Engineer: The starting design is a 67-residue minibinder against a putative pterin-4-alpha-carbinolamine dehydratase from Pseudomonadota.

The target sequence is: MDLILKTCEPCKGDISPLTRAEAQNYINKTPMWTLSEGSNRIRREFKFVDYISALKFVNHVGNLSEAEGHHPEITFGWGYVNIEIFTHKINGLHENDFILASKINKVYS

The binder starts as: GRWRLLDVLFFPRPNGRTVFMFILYRPDDDDDDDADDDRGLIGRLVFFEAATYADARADLDAWAREQ

The two are predicted to dock like this:
């Protein structure tokens, strides 16, 4: 199953979040992303040479995220962008989080 | 440090509301290096869906007070 070919779907709030085992299977398909201690968030740090290159990436990810209808948490500074993804409606992880992570990886590559 | 606005983008939605994407920056409170201004700046990207810019800006201001 190739996540990059999928599109984020609206999430119904009554769905249970992915279990740790399910999330671990998904994380194997999104290189360099890590699970949080509670297995309810995924995170990745992206490296850049300066502030401007990091800012350009933030803009690209912002536009991608809006197009997918799924919005990550983004913090950045000189030489880095930190991105955290989770699904607010279920306060945990959903396939959409990994779909977005895979597409963000493609923006970086 | 207080958040300052770097940029804002607008994405109108079919429901008559708009998604406002705010790109913000501020000095890193833990950074003691006074010589490198750009190197000490922290940025954030935040989204708010609202009917008007004024409403989205109020949401942003409320968010900033909680940071």
């Amino acid at each position: 199953m190739d996540l990059i070919l999928k599109t984020c779907e609206p999430c119904k709030g009554d769905i249970s979040p992915l279990t740790r085992a399910e999330a671990q299977n998904y994380i194997n398909k999104t290189p360099m992303w890590t699970l949080s201690e509670g297995s309810n968030r995924i995170r990745r740090e992206f490296k850049f040479v300066d502030y401007i290159s990091a800012l350009k990436f933030v803009n690209h990810v912002g536009n991608l995220s809006e197009a997918e209808g799924h919005h990550p948490e983004i913090t950045f500074g000189w030489g880095y962008v930190n991105i955290e993804i989770f699904t607010h409606k279920i306060n945990g992880l959903h396939e959409n989080d990994f779909i977005l992570a895979s597409k963000i990886n493609k923006v970086y590559s | 440090g207080r958040w300052r606005l770097l940029d804002v983008l607008f994405f109108p939605r079919p429901n008559g509301r708009t998604v406002f994407m705010f790109i913000l920056y501020r000095p890193d409170d833990d950074d003691d290096d006074d010589a490198d201004d750009d190197r000490g700046l922290i940025g954030r990207l935040v989204f708010f869906e609202a009917a008007t810019y004024a409403d989205a800006r109020a949401d942003l201001d409320a968010w900033a007070r909680e940071q």

How does it sit?

Analyst: All the structures and binding outcomes here are computed estimates, and none has been measured. The binder's third strand runs along a target strand, with backbone hydrogen bonds from binder Gly43 to target Phe76 and from binder Leu45 to target Ile74. Beside them, binder Arg44 forms a salt bridge with target Glu73.

The binder's sheet also covers a target helix. Binder Leu6 and Ile23 meet target Leu55, Met21 and Phe47 lie over target Gly62, and Phe11, Arg13 and Val19 gather around target Glu66. At the other end, binder Leu41 touches target Tyr51, while the loop residues Asp38 and Arg39 rest against target Trp78.

Engineer: What happens with Arg44 to Glu together with Phe47 to Ile?

Analyst: That mutant ranks far worse than the starting design. Glu44 still touches target Thr75, but loses arginine's salt bridge to Glu73 and its hydrogen bond to the Ile74 backbone. It also puts a negative charge near a target carboxylate. Ile47 keeps target His71 but no longer reaches Gly62. Binder Met21 picks up a contact with Glu66, which evidently does not compensate. Either substitution could account for the drop.

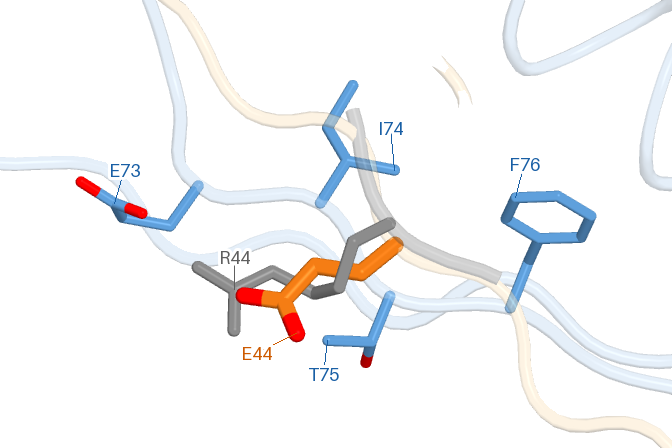
Binder Arg44 to Glu beside target Glu73, Ile74, Thr75 and Phe76, with the old side chain gray, the new one orange and target residues blue. These views use one predicted model apiece and draw its polar contacts as dashes; the text follows the consensus of the predictions, so the two can differ.

Engineer: And Leu24 to Tyr with Leu45 to Phe?

Analyst: The pair is predicted to be strongly deleterious, and the model cannot place the binder with confidence. Leu24, on the second strand, only grazes target Phe76. Leu45 is more central, fitting against target Val58 and Ile74 while its backbone pairs with Ile74. A rigid ring there might push the strands apart, though the tyrosine could also be responsible.

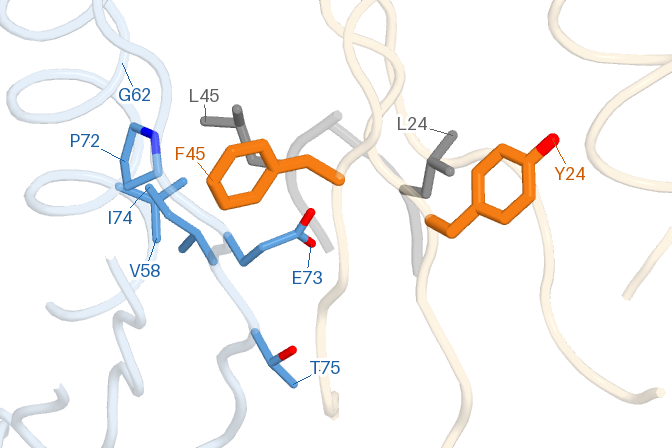
Leu45 to Phe and Leu24 to Tyr, laid onto the earlier design's pose, near target Val58, Gly62 and Pro72 through Thr75.

Engineer: What about Leu41 to Ala alone?

Analyst: By the model, it is much less likely to bind. Leucine on the third strand lies against the ring of target Tyr51, whereas alanine merely brushes Phe76, Gly77 and Tyr80. Binder Tyr25 now meets Tyr51, but Leu6 loses target Leu55 and Asp38 loses Trp78. This suggests that leucine's hydrophobic bulk helps seat that whole end of the interface.

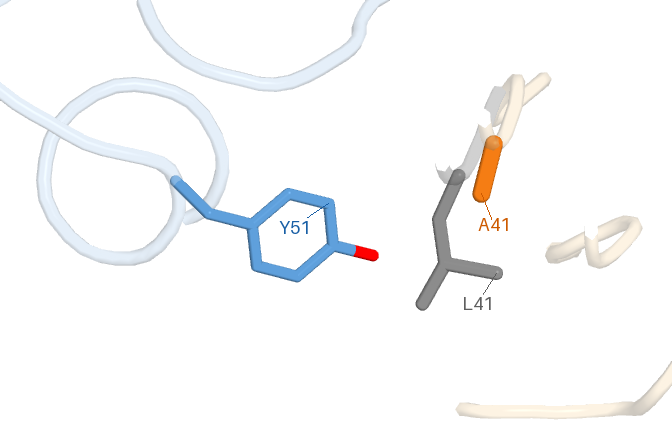
Leu41 to Ala next to target Tyr51.

Engineer: How does Leu6 to Phe fare with Ile42 to Trp?

Analyst: It ranks far below the starting design, with no reliable bound arrangement. Leu6, on the first strand, normally touches target Leu55. Ile42, on the third, makes only glancing contact with Tyr51, Thr75, Phe76 and Tyr80. Both substitutions add aromatic bulk, so crowding is plausible, but I cannot say at which position.

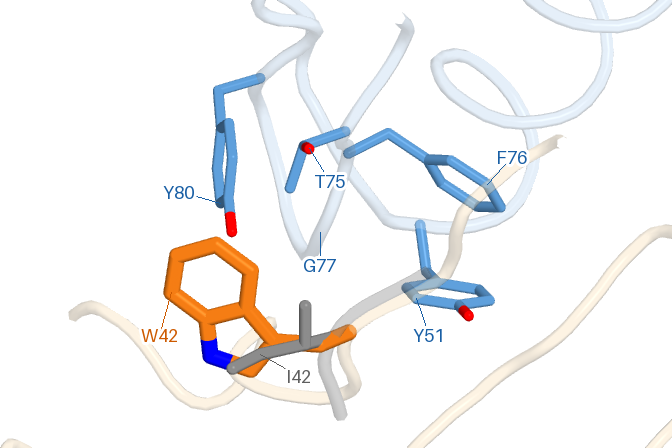
Ile42 to Trp, laid onto the earlier design's pose, among target Tyr51, Thr75, Phe76, Gly77 and Tyr80.

Engineer: Take Ile23 to Leu with Asp38 to Asn.

Analyst: These are predicted to be highly deleterious together. Leu23, on the second strand, touches target Leu55 and Phe76 just as isoleucine does. Asn38 keeps Trp78 and adds Tyr51. The contacts do not explain the loss, and even such conservative substitutions can evidently be costly in combination.

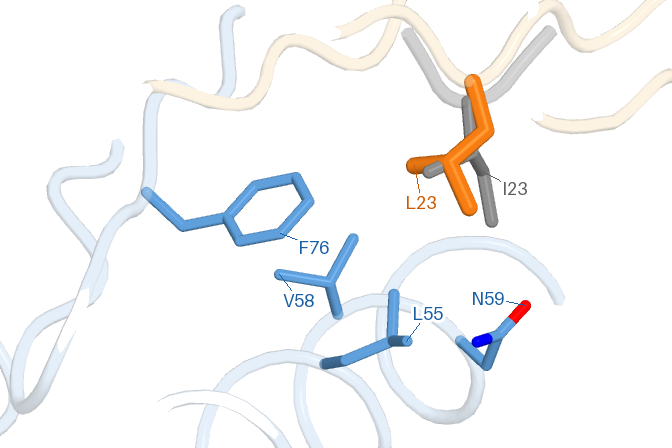
Ile23 to Leu near target Leu55, Val58, Asn59 and Phe76.

Engineer: What does the model make of Phe11 to Lys with Arg39 to Phe?

Analyst: It finds the mutant much less likely to bind, and settles on no trustworthy placement. In the starting design, Phe11 extends from the first strand across target Asn63 and Glu66, and Arg39 lies against Trp78. Lysine might seem to suit Glu66, but it gives up a broad, flat surface. Phenylalanine at 39 removes a positive charge from a very acidic binder loop. Either change could matter.

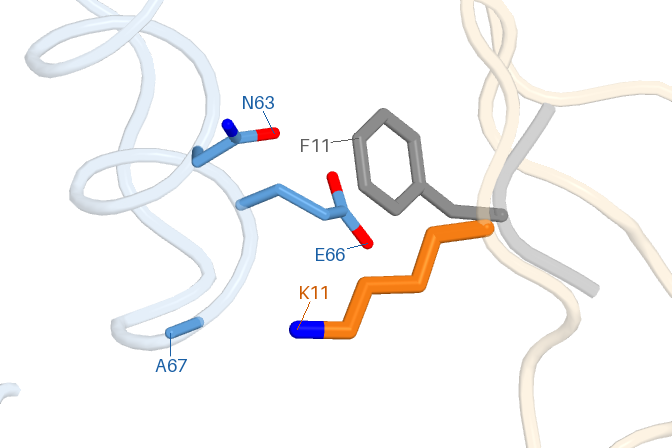
Phe11 to Lys beside target Asn63, Glu66 and Ala67.

Engineer: And Val19 to Gly?

Analyst: That ranks far worse too, and the model is unsure where the binder sits. Val19 touches target Glu66 from the second strand. Glycine removes that side chain and replaces a good strand former with a very flexible residue, so the cost may involve both the contact and the binder's own sheet.

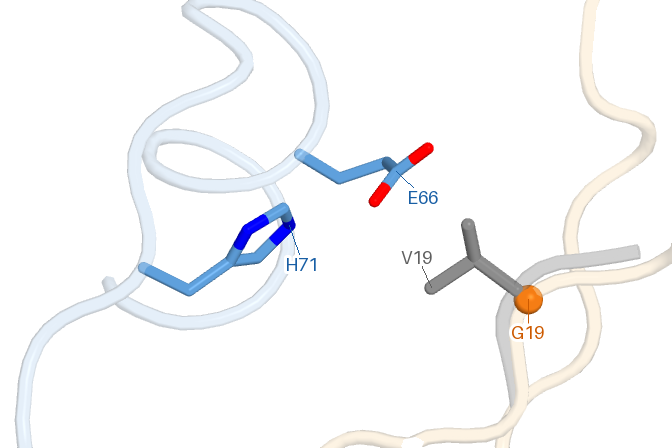
Val19 to Gly near target Glu66 and His71.

Engineer: What about Phe47 to Ser?

Analyst: It is predicted to be severely deleterious, leaving no dependable model of the complex. Phe47 spans target Gly62 and His71. Glycine has no side chain, so it leaves an open patch of helix that a large ring can cover. Serine is probably too small and polar for that. The earlier isoleucine also loses Gly62, which fits, but here the substitution stands alone.

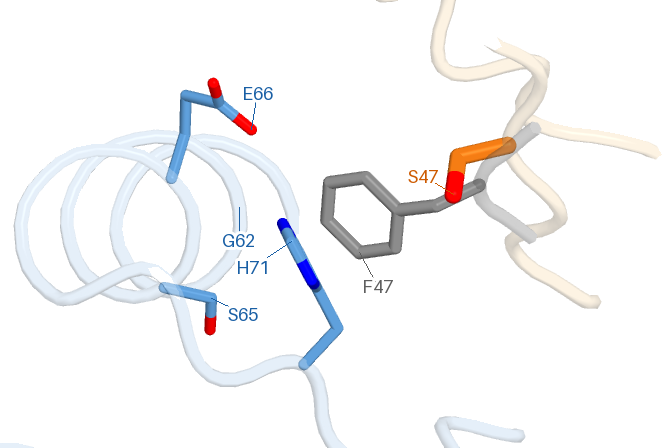
Phe47 to Ser facing target Gly62, Ser65, Glu66 and His71.

Engineer: How about Met21 to Ala with Asp38 to Pro?

Analyst: This mutant ranks much worse than the start. Pro38 keeps the contact with target Trp78. On the second strand, Ala21 falls short of Gly62, which methionine reaches, and binder Phe47 loses Gly62 as well. Met21 may therefore support its aromatic neighbour, although proline's restriction of the loop could contribute to the result.

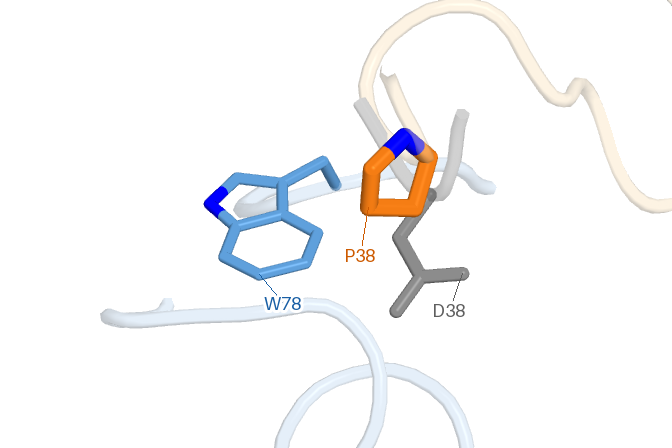
Asp38 to Pro beside target Trp78.

Engineer: What does Leu9 to Val do?

Analyst: It is predicted to be beneficial, and this mutant becomes the current lead. Leu9, on the first strand, only skims target Asn59 and Asn63, and valine makes no consistent target contact, so new contacts do not explain the gain. Valine's branching near the backbone may favor the strand, or its smaller size may fit more easily beside those polar residues.

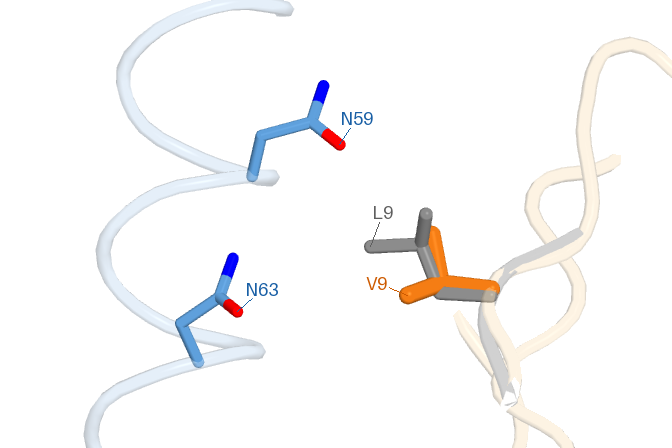
Leu9 to Val near target Asn59 and Asn63.

Engineer: With Val9 in place, what about Asp38 to Leu and binder Asp59 to Gln?

Analyst: The combination ranks better and takes over as the current lead, so both substitutions carry forward. In the Val9 design, Asp38 touches target Tyr51 and Trp78. Leucine keeps those and adds Ile52, bringing a nonpolar side chain to a hydrophobic patch that probably suits a carboxylate poorly. Position 59, in the binder's helix, has no lasting target contact as either residue. Leucine is the more obvious explanation, but the pair does not separate their effects.

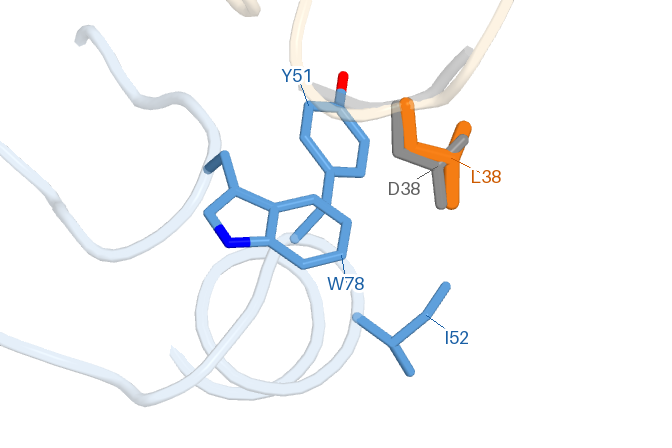
Asp38 to Leu among target Tyr51, Ile52 and Trp78.

Engineer: And if that position changes again, Leu38 to His?

Analyst: The mutant is less likely to bind than the current lead, by the model, so leucine stays. Histidine retains target Trp78 but loses Tyr51 and Ile52. Its flatter, more polar side chain seems to fill the patch less well, which supports a role for leucine here.

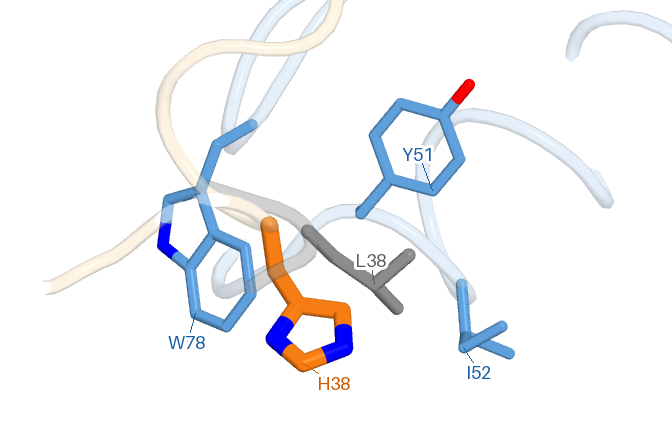
Leu38 to His with target Tyr51, Ile52 and Trp78.

Engineer: What about Leu60 to Val?

Analyst: That is predicted to be neutral, and the current lead stands. Neither residue makes a persistent target contact from this position in the binder's helix, so the interface has little to gain or lose directly.

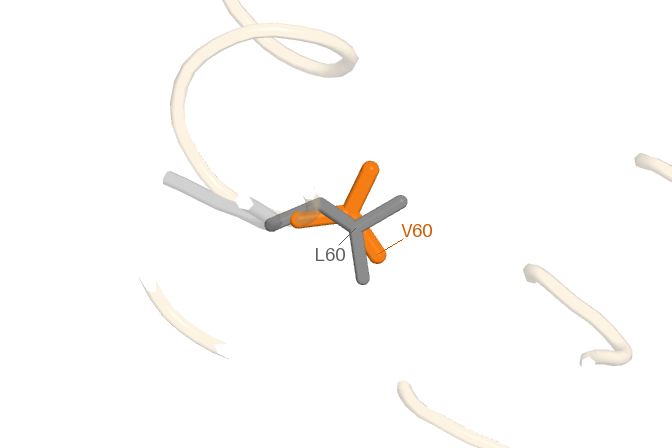
Leu60 to Val, with no target residue close enough to be drawn.

Engineer: How does Val19 to Thr compare?

Analyst: It ranks about level with the current lead and is not adopted. Threonine keeps valine's contact with target Glu66 and adds a hydrogen bond to it. That bond may only repay the cost of taking the polar groups away from water. Since glycine fares so poorly, the branched shape shared by valine and threonine appears to be what counts.

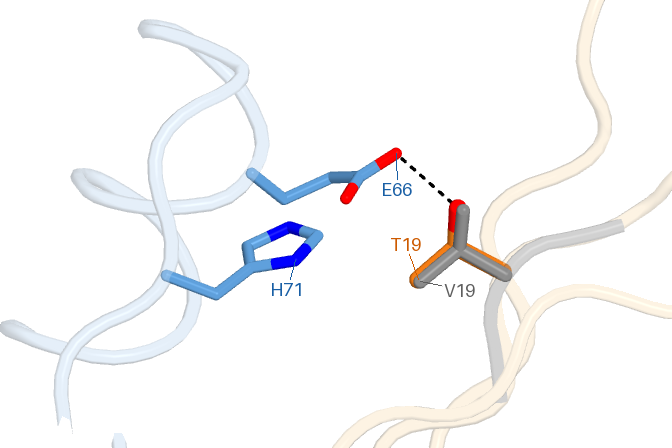
Val19 to Thr near target Glu66 and His71.

Engineer: And Val19 to Thr combined with Asp37 to Asn?

Analyst: The predicted effect is again neutral, so neither is kept. Thr19 touches and hydrogen-bonds to target Glu66 as before, while loop position 37 stays clear of the target. Binder Leu38 loses Ile52 without an evident penalty, suggesting that this particular contact is not essential.

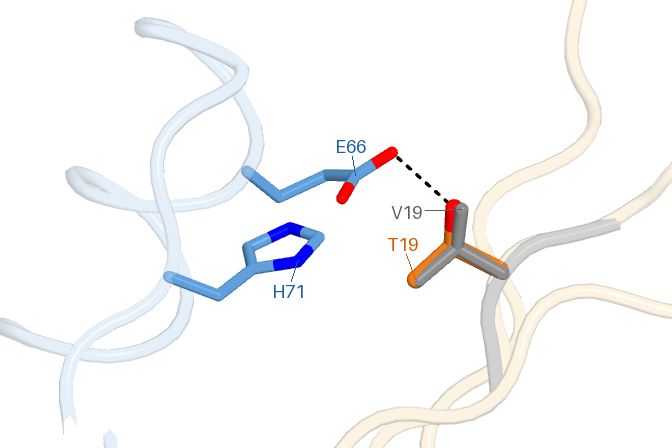
Val19 to Thr in the double mutant, with target Glu66 and His71.

Engineer: What happens with Arg13 to Pro?

Analyst: It ranks worse than the current lead. Arg13 reaches from the first strand to form a salt bridge with target Glu66, and proline has no stable contact with the target. Losing the charge pair is a likely cause, though proline also lacks a backbone amide hydrogen and could disturb the strand.

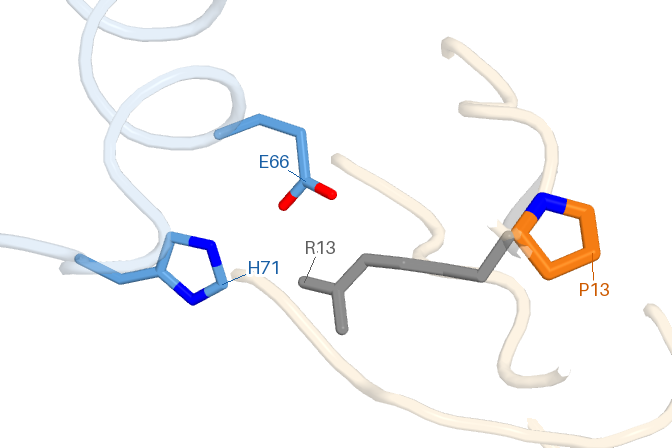
Arg13 to Pro near target Glu66 and His71.

Engineer: What about Asp37 to Asn by itself?

Analyst: By the model, it is about as likely to bind as the current lead, which stays unchanged. Neither side chain engages the target consistently, and removing this one charge from the acidic loop seems to matter little.

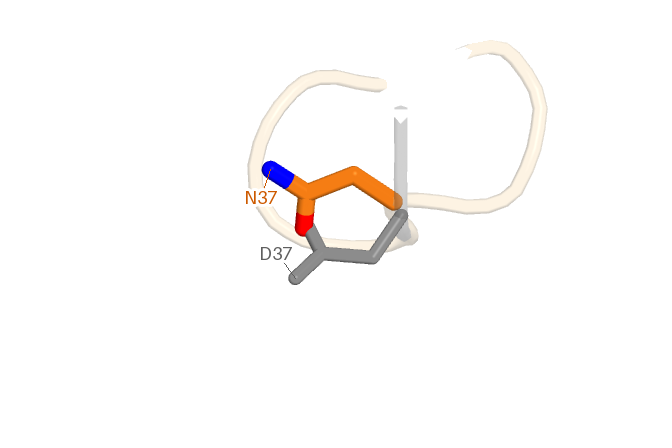
Asp37 to Asn, with no target residue near enough to be shown.

Engineer: And Ile42 to Asp?

Analyst: It is predicted to be neutral and is not carried forward. Isoleucine lightly touches target Tyr51, Thr75, Phe76 and Tyr80, and aspartate brushes all but Thr75. Tolerance of a charge suggests that this side chain is fairly exposed, unlike its neighbour Leu41. It does not settle whether the much larger tryptophan fits.

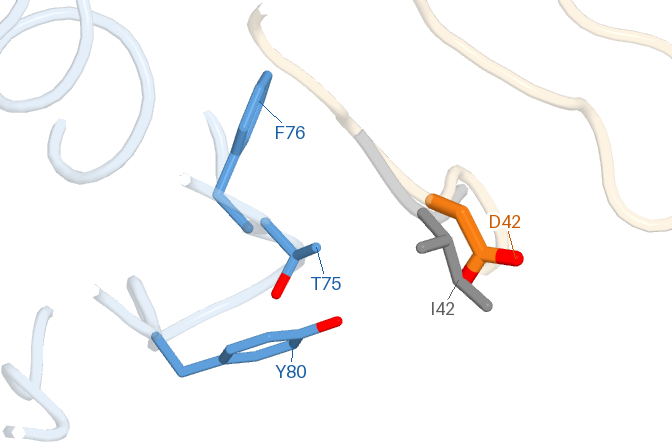
Ile42 to Asp beside target Thr75, Phe76 and Tyr80.

Engineer: Which design comes out best overall?

Analyst: The one carrying Leu9 to Val, Asp38 to Leu and Asp59 to Gln. It ranks better than the start, and its predicted interface is confident.

Its sequence is: GRWRLLDVVFFPRPNGRTVFMFILYRPDDDDDDDADDLRGLIGRLVFFEAATYADARAQLDAWAREQ

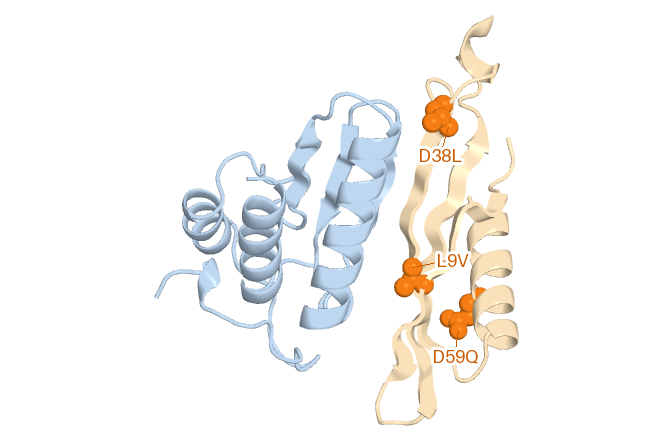
The final complex, with the target pale blue, the binder pale orange and the side chains that differ from the start as orange spheres.

Engineer: So what does this target want from a binder?

Analyst: The predictions favor a strand paired with target Ile74 and Phe76, with nonpolar side chains covering the adjacent helix. Single substitutions give the clearest support for leucine at binder position 41 against Tyr51, a large ring at 47 over Gly62 and His71, and leucine at 38 by Tyr51 and Trp78. Near target Glu66, they favor valine or threonine at 19 and arginine at 13. At position 9, valine is preferred to leucine.

The Arg44 salt bridge to target Glu73 looks worth keeping, as do binder Leu6, Phe11, Met21, Ile23, Arg39 and Leu45, although that evidence comes only from paired substitutions. Binder positions 37, 42 and 60 tolerate the single changes tried. The predictions argue against shrinking the side chains at 19, 41 and 47 or putting proline at 13, and they suggest caution with extra aromatic bulk in the strands.